# A nanobody against a Bacteroidota GLPGLI family protein

The starting nanobody lays CDR1 and CDR3 across a loop and the adjoining helix of its target, a GLPGLI family protein from Bacteroidota, while CDR2 reaches toward a strand. All structures and outcomes here are computed, and none has been tested by experiment.

Target: MKNVCVALLILASTIIGNSQSLQRDNLLGIHVMDIQLNPGITLEDFSAFFVSKVIPEYEKYWIGLKGHLVKSVRGEYKDKLAVMWVFATEPTRDYYFNPDGTMNEREVIALKKVEKIEDELKTKFGSYSVEYKDDWVVK

Starting nanobody: QVQLVESGGGLVQAGDSLRLSCAASGRTDSIYYMGWFRQAPGKERERVASIILITNSTDYADSVKGRFTISRDNAKRTLYLQMNTLKPEDTAVYYCAAQDRRVKLYWGQGTQVTVSS

This is the structural model for those sequences.
């Protein structure tokens, strides 16, 4: 009986977590991408790998992090891709940094975990850099 | 060991631009983070801009957003800070910093930037 109840709670938590609804106090950051594709690679190929492999790896190793690959459809950055990173709260993001803005050990541990998928992205699909924009807290 | 050498500082007028460079040498293959910090007289050192090298993720102090741009040249292992629309309050010694995968923090000697009104 306890195992059945635990399984149902896990499924409910998974479903709620996949709602993708923004919650009060979430911290949002938008990182506009400048992508340099490898020869013969399409932006669609790069994007599919980024969404299916790169973003989930980040979500696995940063507590409370969700990522979304988005495209600007109007404005200064029209047609550019960006990653919208959503931390559960501002302190959840700040858990990975010292007060002076340098990395702490938790950030370094997480970065080591994604080094391989970032290398695979670069080798197979292309490189990228990001232009950081403001952080936003959901009210 | 990692050595960092800053250059490009100087005396300029408000509204001018400067570009700082930071040459990294030694065991640089383990560096995960680089950044620019500054310290004005009588103030604590503050982060100006930083980049995480694995993710190419940048971050800026609010006071410099839209005016300063951090960038790097991977082949030359050089970090840059493009400083546009300089203000007297940007006057400080600017330091390059790097952090390796053991969280060890390395500093350059600093380069003076002075912005007159």
């Amino acid at each position: 009986m306890k195992n059945v109840c635990v399984a149902l709670l896990i499924l409910a938590s998974t479903i709620i977590g996949n709602s993708q609804s923004l919650q009060r106090d979430n911290l949002l950051g938008i990182h506009v991408m400048d992508i340099q594709l490898n020869p013969g690679i399409t932006l669609e190929d790069f994007s599919a790998f980024f969404v299916s492999k790169v973003i989930p790896e980040y979500e696995k190793y940063w507590i409370g992090l969700k990522g979304h690959l988005v495209k600007s459809v109007r404005g200064e950055y029209k047609d550019k891709l960006a990653v919208m990173w959503v931390f559960a709260t501002e302190p959840t993001r700040d858990y990975y940094f010292n007060p002076d803005g340098t990395m702490n050990e938790r950030e370094v541990i997480a970065l080591k975990k994604v080094e391989k998928i970032e290398d695979e992205l670069k080798t197979k699909f292309g490189s990228y850099s990001v232009e950081y924009k403001d952080d936003w807290v959901v009210k | 060991q990692v050595q960092l050498v800053e250059s490009g500082g100087g005396l300029v007028q408000a509204g001018d631009s400067l570009r700082l460079s930071c040459a990294a040498s030694g065991r640089t293959d383990s560096i995960y983070y680089m950044g620019w910090f500054r310290q004005a007289p009588g103030k604590e050192r503050e982060r100006v801009a930083s980049i995480i090298l694995i993710t190419n993720s940048t971050d800026y102090a609010d006071s410099v957003k839209g005016r300063f741009t951090i960038s790097r040249d991977n082949a030359k292992r050089t970090l840059y800070l493009q400083m546009n629309t300089l203000k007297p309050e940007d006057t400080a010694v600017y330091y390059c910093a790097a952090q390796d995968r053991r969280v060890k923090l390395y500093w350059g000697q600093g380069t003076q930037v002075t912005v007159s009104s």

Numbering is sequential along each chain, not by an antibody scheme. Binder Tyr33 and Gln99 hydrogen-bond to the target loop at Gly101 and Met103. Binder Tyr32 and Ile54 meet the target helix around Leu111 and Glu115, and binder Asn56 touches the target strand at Tyr128 and Ser129.

## Round 1: Ile54→Val and Thr55→Pro

Ile54→Val with Thr55→Pro, in CDR2, comes out far behind in the prediction. Ile54 had rested on target Leu111 and Glu115, and Thr55 on target Tyr58. The variant cannot be placed reliably; shorter reach or a proline-constrained backbone could be responsible.

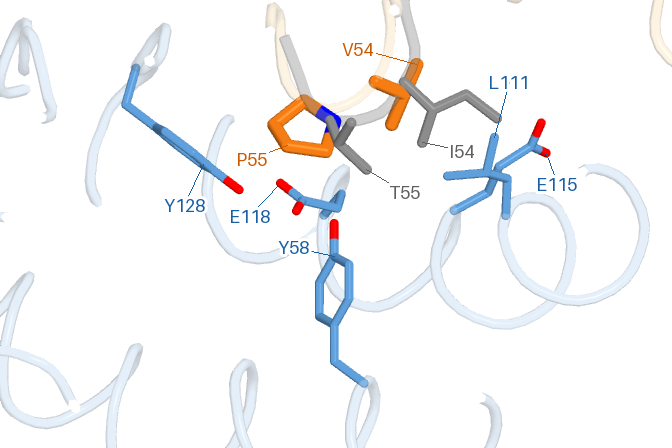
Ile54→Val and Thr55→Pro (old gray, new orange) beside target Tyr58, Leu111 and Glu115 (blue). In every panel, a dashed line is a polar contact in that particular model; only those that persist from model to model count as bonds in the text.

## Round 2: Gln99→Ser and Arg101→Tyr

In CDR3, Gln99→Ser with Arg101→Tyr is predicted to bind much worse. Gln99 had bonded to the backbone of target Met103, while Arg101 lay against target Lys112. Serine may be too short for that bond, but there is no dependable pose to inspect.

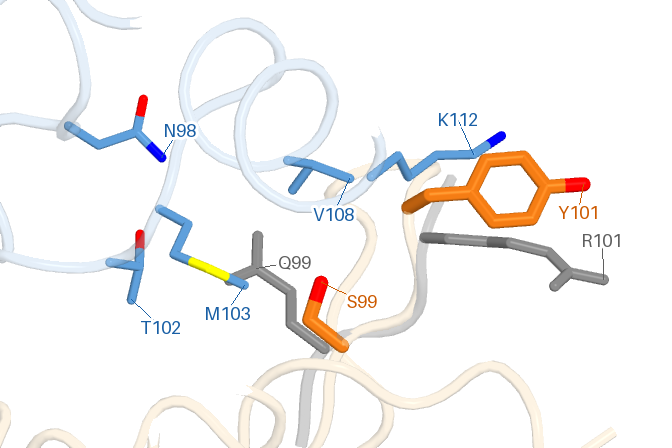
Gln99→Ser and Arg101→Tyr near target Thr102, Met103 and Lys112.

## Round 3: Ser57→Gly

Ser57→Gly improves predicted binding and gives a new incumbent. The CDR2 serine only grazes target His31 and Val130, and glycine just brushes the latter, so contacts do not explain the gain. Extra backbone freedom may help the loop settle.

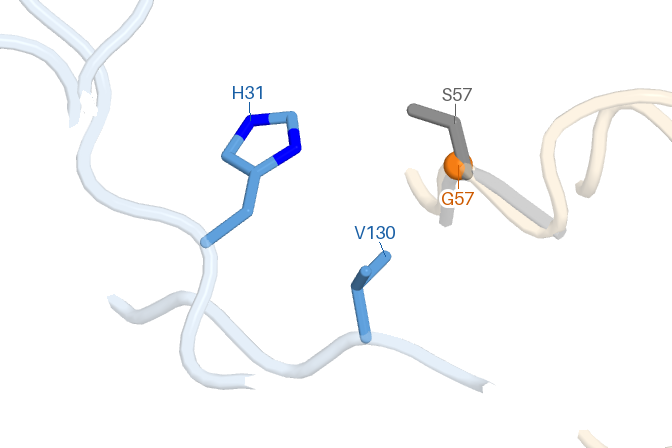
Ser57→Gly with target His31 and Val130.

## Round 4: Asn56→Arg and Asp59→Leu

Asn56→Arg with Asp59→Leu is a predicted loss. Arginine keeps the bond to target Tyr128's backbone and adds a salt bridge to target Glu118. Leucine, however, forfeits the salt bridge to target Arg93, and binder Tyr33 loses its bond to target Gly101. These costs may outweigh the additions.

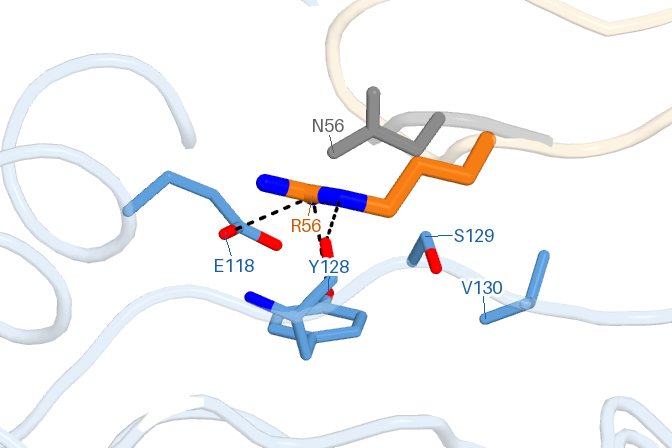
Asn56→Arg among target Glu118, Tyr128 and Val130.

## Round 5: Tyr33→Leu and Asn56→Phe

Predicted binding is reduced by Tyr33→Leu with Asn56→Phe. Tyrosine had covered target Gly101 through Met103, whereas leucine reaches only the methionine. Phenylalanine lies on target Tyr128 and Ser129. Both changes remove hydrogen bonds to the target backbone, so either could contribute.

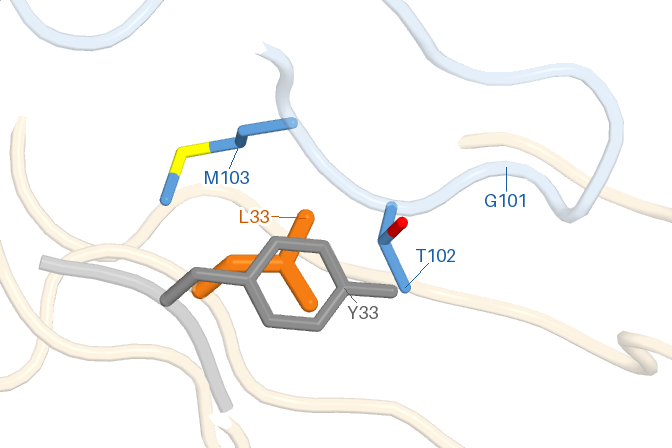
Tyr33→Leu beside target Gly101, Thr102 and Met103.

## Round 6: Asn56→Leu

Asn56→Leu alone is predicted to destabilize the complex severely. Leucine still touches target Ser129 but cannot bond to target Tyr128's backbone. Since the two side chains are similar in size, polarity probably matters beside this strand.

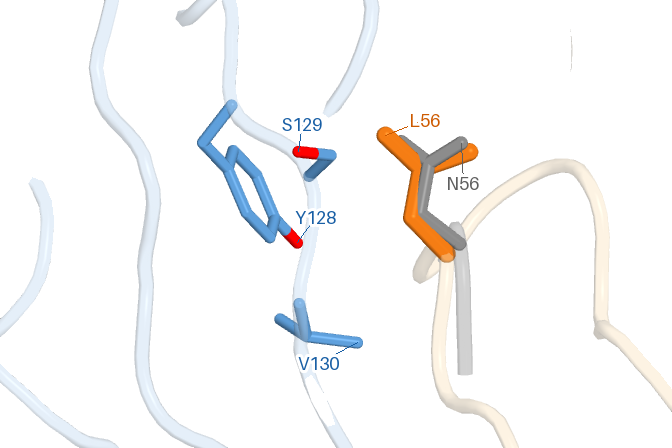
Asn56→Leu with target Tyr128, Ser129 and Val130.

## Round 7: Tyr32→Val and Thr58→Phe

Tyr32→Val with Thr58→Phe falls behind the incumbent in the prediction. Phe58 gains main-chain hydrogen bonds with target Val130 and Tyr132. Val32 retains only target Met103, giving up tyrosine's spread across the helix and its bond to target Glu115, plausibly the greater effect.

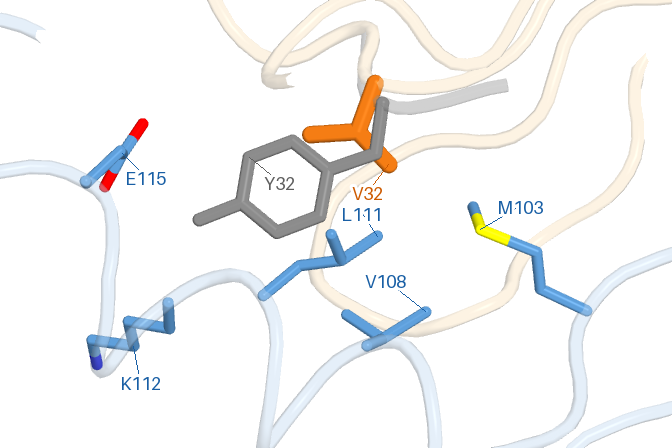
Tyr32→Val facing target Met103, Leu111 and Glu115.

## Round 8: Ile54→Leu and Arg101→Asp

Ile54→Leu with Arg101→Asp comes out ahead in the prediction, and both are carried forward. Leucine keeps isoleucine's helix contacts and adds target Val114. Arginine had paired with target Glu115 but sat near the like-charged target Lys112; aspartate forms a salt bridge with that lysine instead. Better packing and charge matching could each help, and the round cannot separate them.

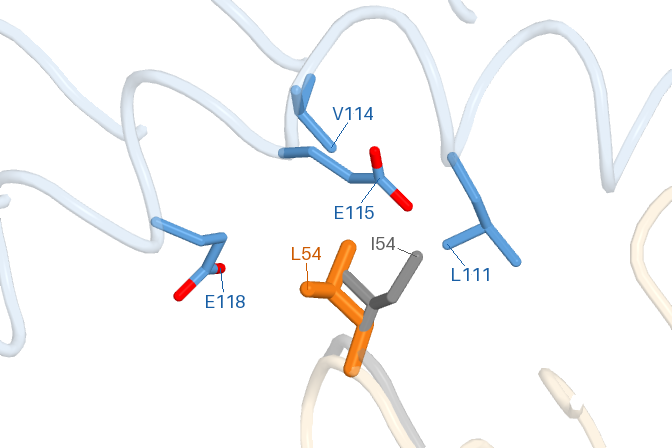
Ile54→Leu against target Leu111, Val114, Glu115 and Glu118.

## Round 9: Tyr33→Leu and Gln99→Tyr

Combining Tyr33→Leu and Gln99→Tyr brings a large predicted loss. No trustworthy pose emerges. The replaced side chains had bonded to the backbone of target Gly101 and Met103, so the hold on that loop probably suffers.

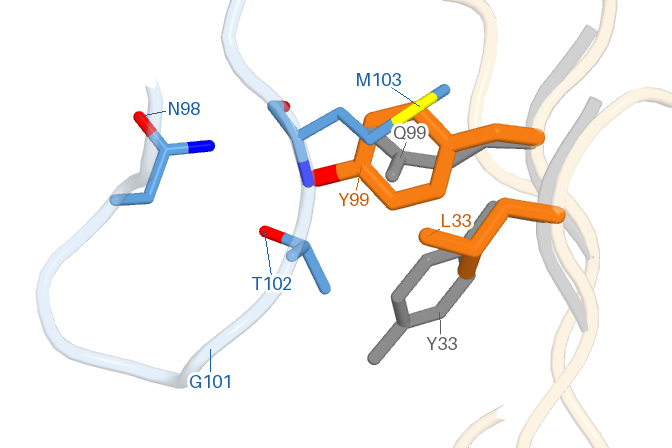
Tyr33→Leu and Gln99→Tyr, overlaid on the earlier pose, near target Gly101, Thr102 and Met103.

## Round 10: Ile52→Val and Asn56→Phe

With Ile52→Val and Asn56→Phe, predicted binding is sharply reduced. Valine keeps target Leu111 and trades target Met103 for Phe97. Phenylalanine leaves the strand contacts for target His31 and Trp85, which suggests a rearranged interface lacking asparagine's polar anchor.

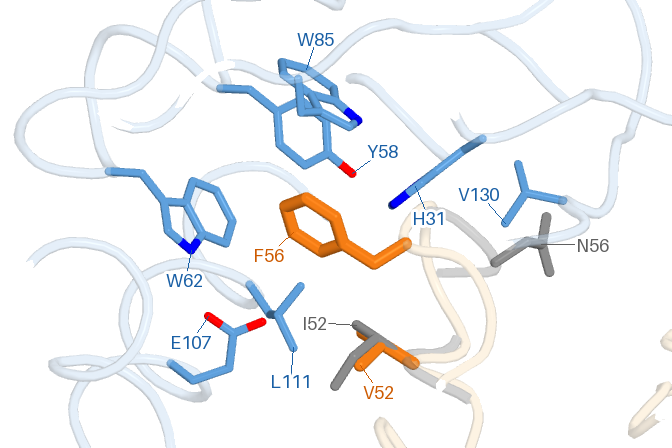
Ile52→Val and Asn56→Phe, with the old binder overlaid on the new pose, near target His31, Trp85 and Leu111.

## Round 11: Asp101→Met and Val103→His

Asp101→Met with Val103→His is predicted to bind far worse. Methionine cannot keep the salt bridge to target Lys112, and histidine may fit poorly where valine met target Asn104, Glu105 and Val108. The pose is too uncertain to check.

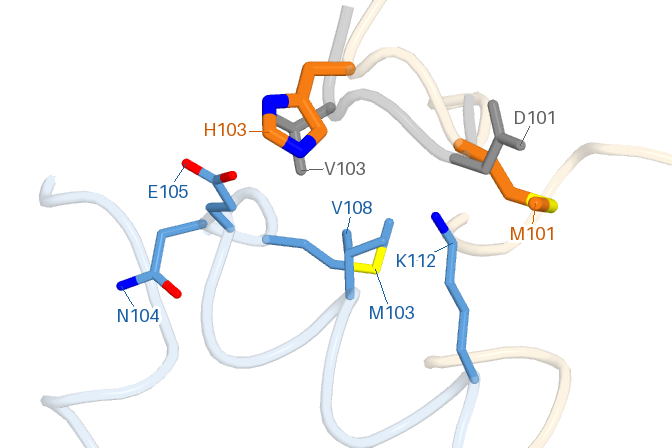
Asp101→Met and Val103→His beside target Asn104, Val108 and Lys112.

## Round 12: Leu54→Asn

Leu54→Asn trails by a wide margin in the prediction. Leucine had covered target Leu111, Val114, Glu115 and Glu118, and the variant finds no convincing placement. A short amide probably cannot replace that nonpolar packing.

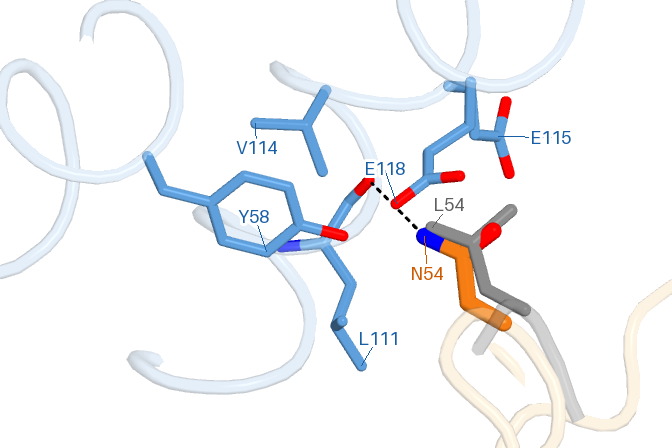
Leu54→Asn near target Leu111, Val114 and Glu115.

## Round 13: Gly57→Asn

Gly57→Asn leaves predicted binding essentially unchanged, so glycine stays. Asparagine leans on target Val130, and binder Lys65 gains a bond to target Lys133's backbone, without evident benefit. Both glycine and asparagine tolerate unusual backbone angles, which may be what this position rewards.

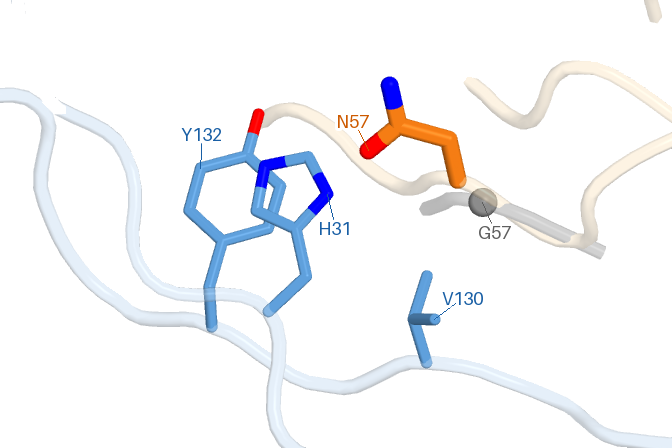
Gly57→Asn with target His31, Val130 and Tyr132.

## Round 14: Thr55→Ile

Thr55→Ile is predicted to stabilize the complex and joins the incumbent. Threonine only skimmed the surface, whereas isoleucine nestles against target Tyr128 and Val130. Binder Asn56 loses its bond to target Tyr128, but it and binder Thr58 gain main-chain bonds to target Val130. The hydrophobic contact appears to seat CDR2 along the strand.

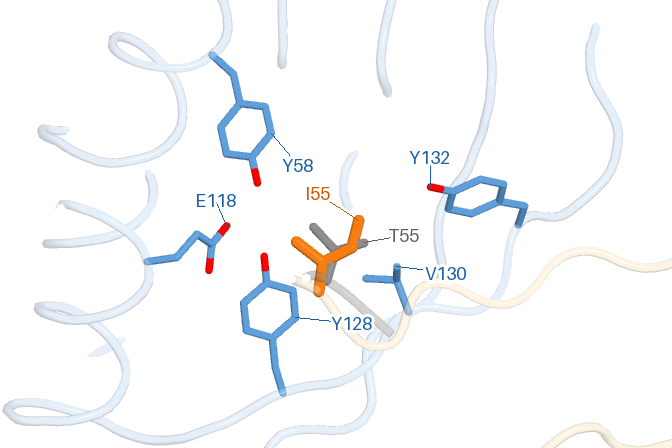
Thr55→Ile beside target Tyr58, Tyr128 and Val130.

## Round 15: Leu54→Lys

Leu54→Lys produces a heavy predicted loss. Despite the nearby glutamates, lysine makes no salt bridge and touches only target Glu115. Binder Ile55 also loses its strand packing, suggesting that leucine supports its neighbour.

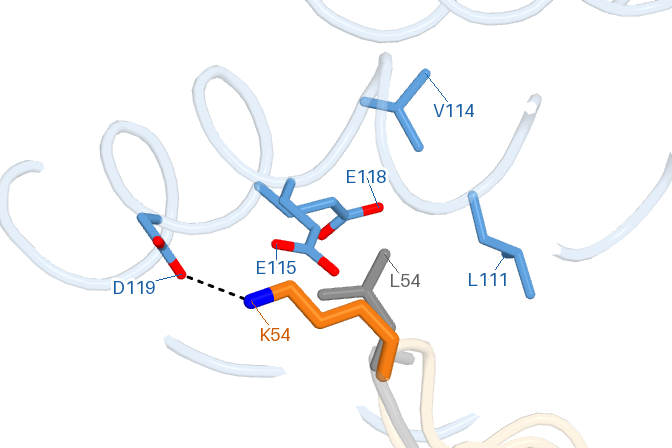
Leu54→Lys among target Leu111, Glu115 and Glu118.

## Round 16: Tyr32→Ile and Ile55→Arg

Tyr32→Ile with Ile55→Arg is predicted to bind much worse. Ile32 touches target Met103 and Val108 but lacks the bond to target Glu115, while Arg55 keeps target Tyr128 and loses target Val130. Either change could account for the drop.

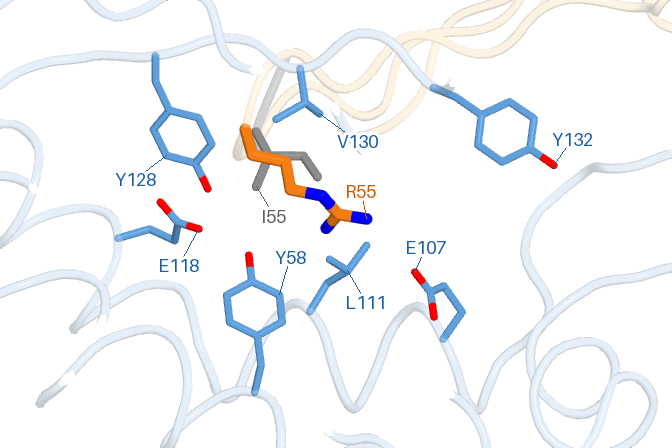
Ile55→Arg near target Glu118, Tyr128 and Val130.

## The resulting design

The best design carries Ile54→Leu, Thr55→Ile, Ser57→Gly and Arg101→Asp. It has a confidently modelled interface and is predicted to bind far better than the start.

Final nanobody: QVQLVESGGGLVQAGDSLRLSCAASGRTDSIYYMGWFRQAPGKERERVASIILLINGTDYADSVKGRFTISRDNAKRTLYLQMNTLKPEDTAVYYCAAQDDRVKLYWGQGTQVTVSS

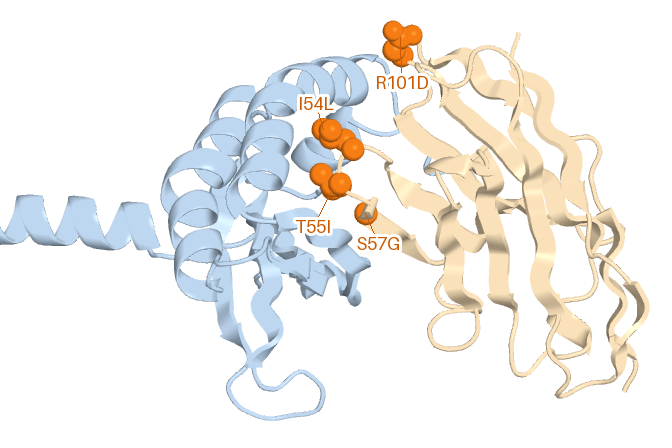
The final complex, target pale blue and binder pale orange, with changed side chains as orange spheres.

## What this target wants

Along the target helix, the predictions favor binder Tyr32 for reach and hydrogen bonding, nonpolar Leu54, and probably an acidic residue at 101 opposite target Lys112. At the target loop, they favor binder Tyr33 and Gln99, whose side chains bond to its backbone. Of these positions, only 54 is varied alone.

At the strand, they favor hydrophobic Ile55, small polar Asn56, and glycine or asparagine at 57 in the binder, with the CDR2 backbone pairing against target Val130 and Tyr132. They argue against polar or charged residues at binder position 54, greasy or bulky ones at 56, and aliphatic replacements for the CDR1 tyrosines.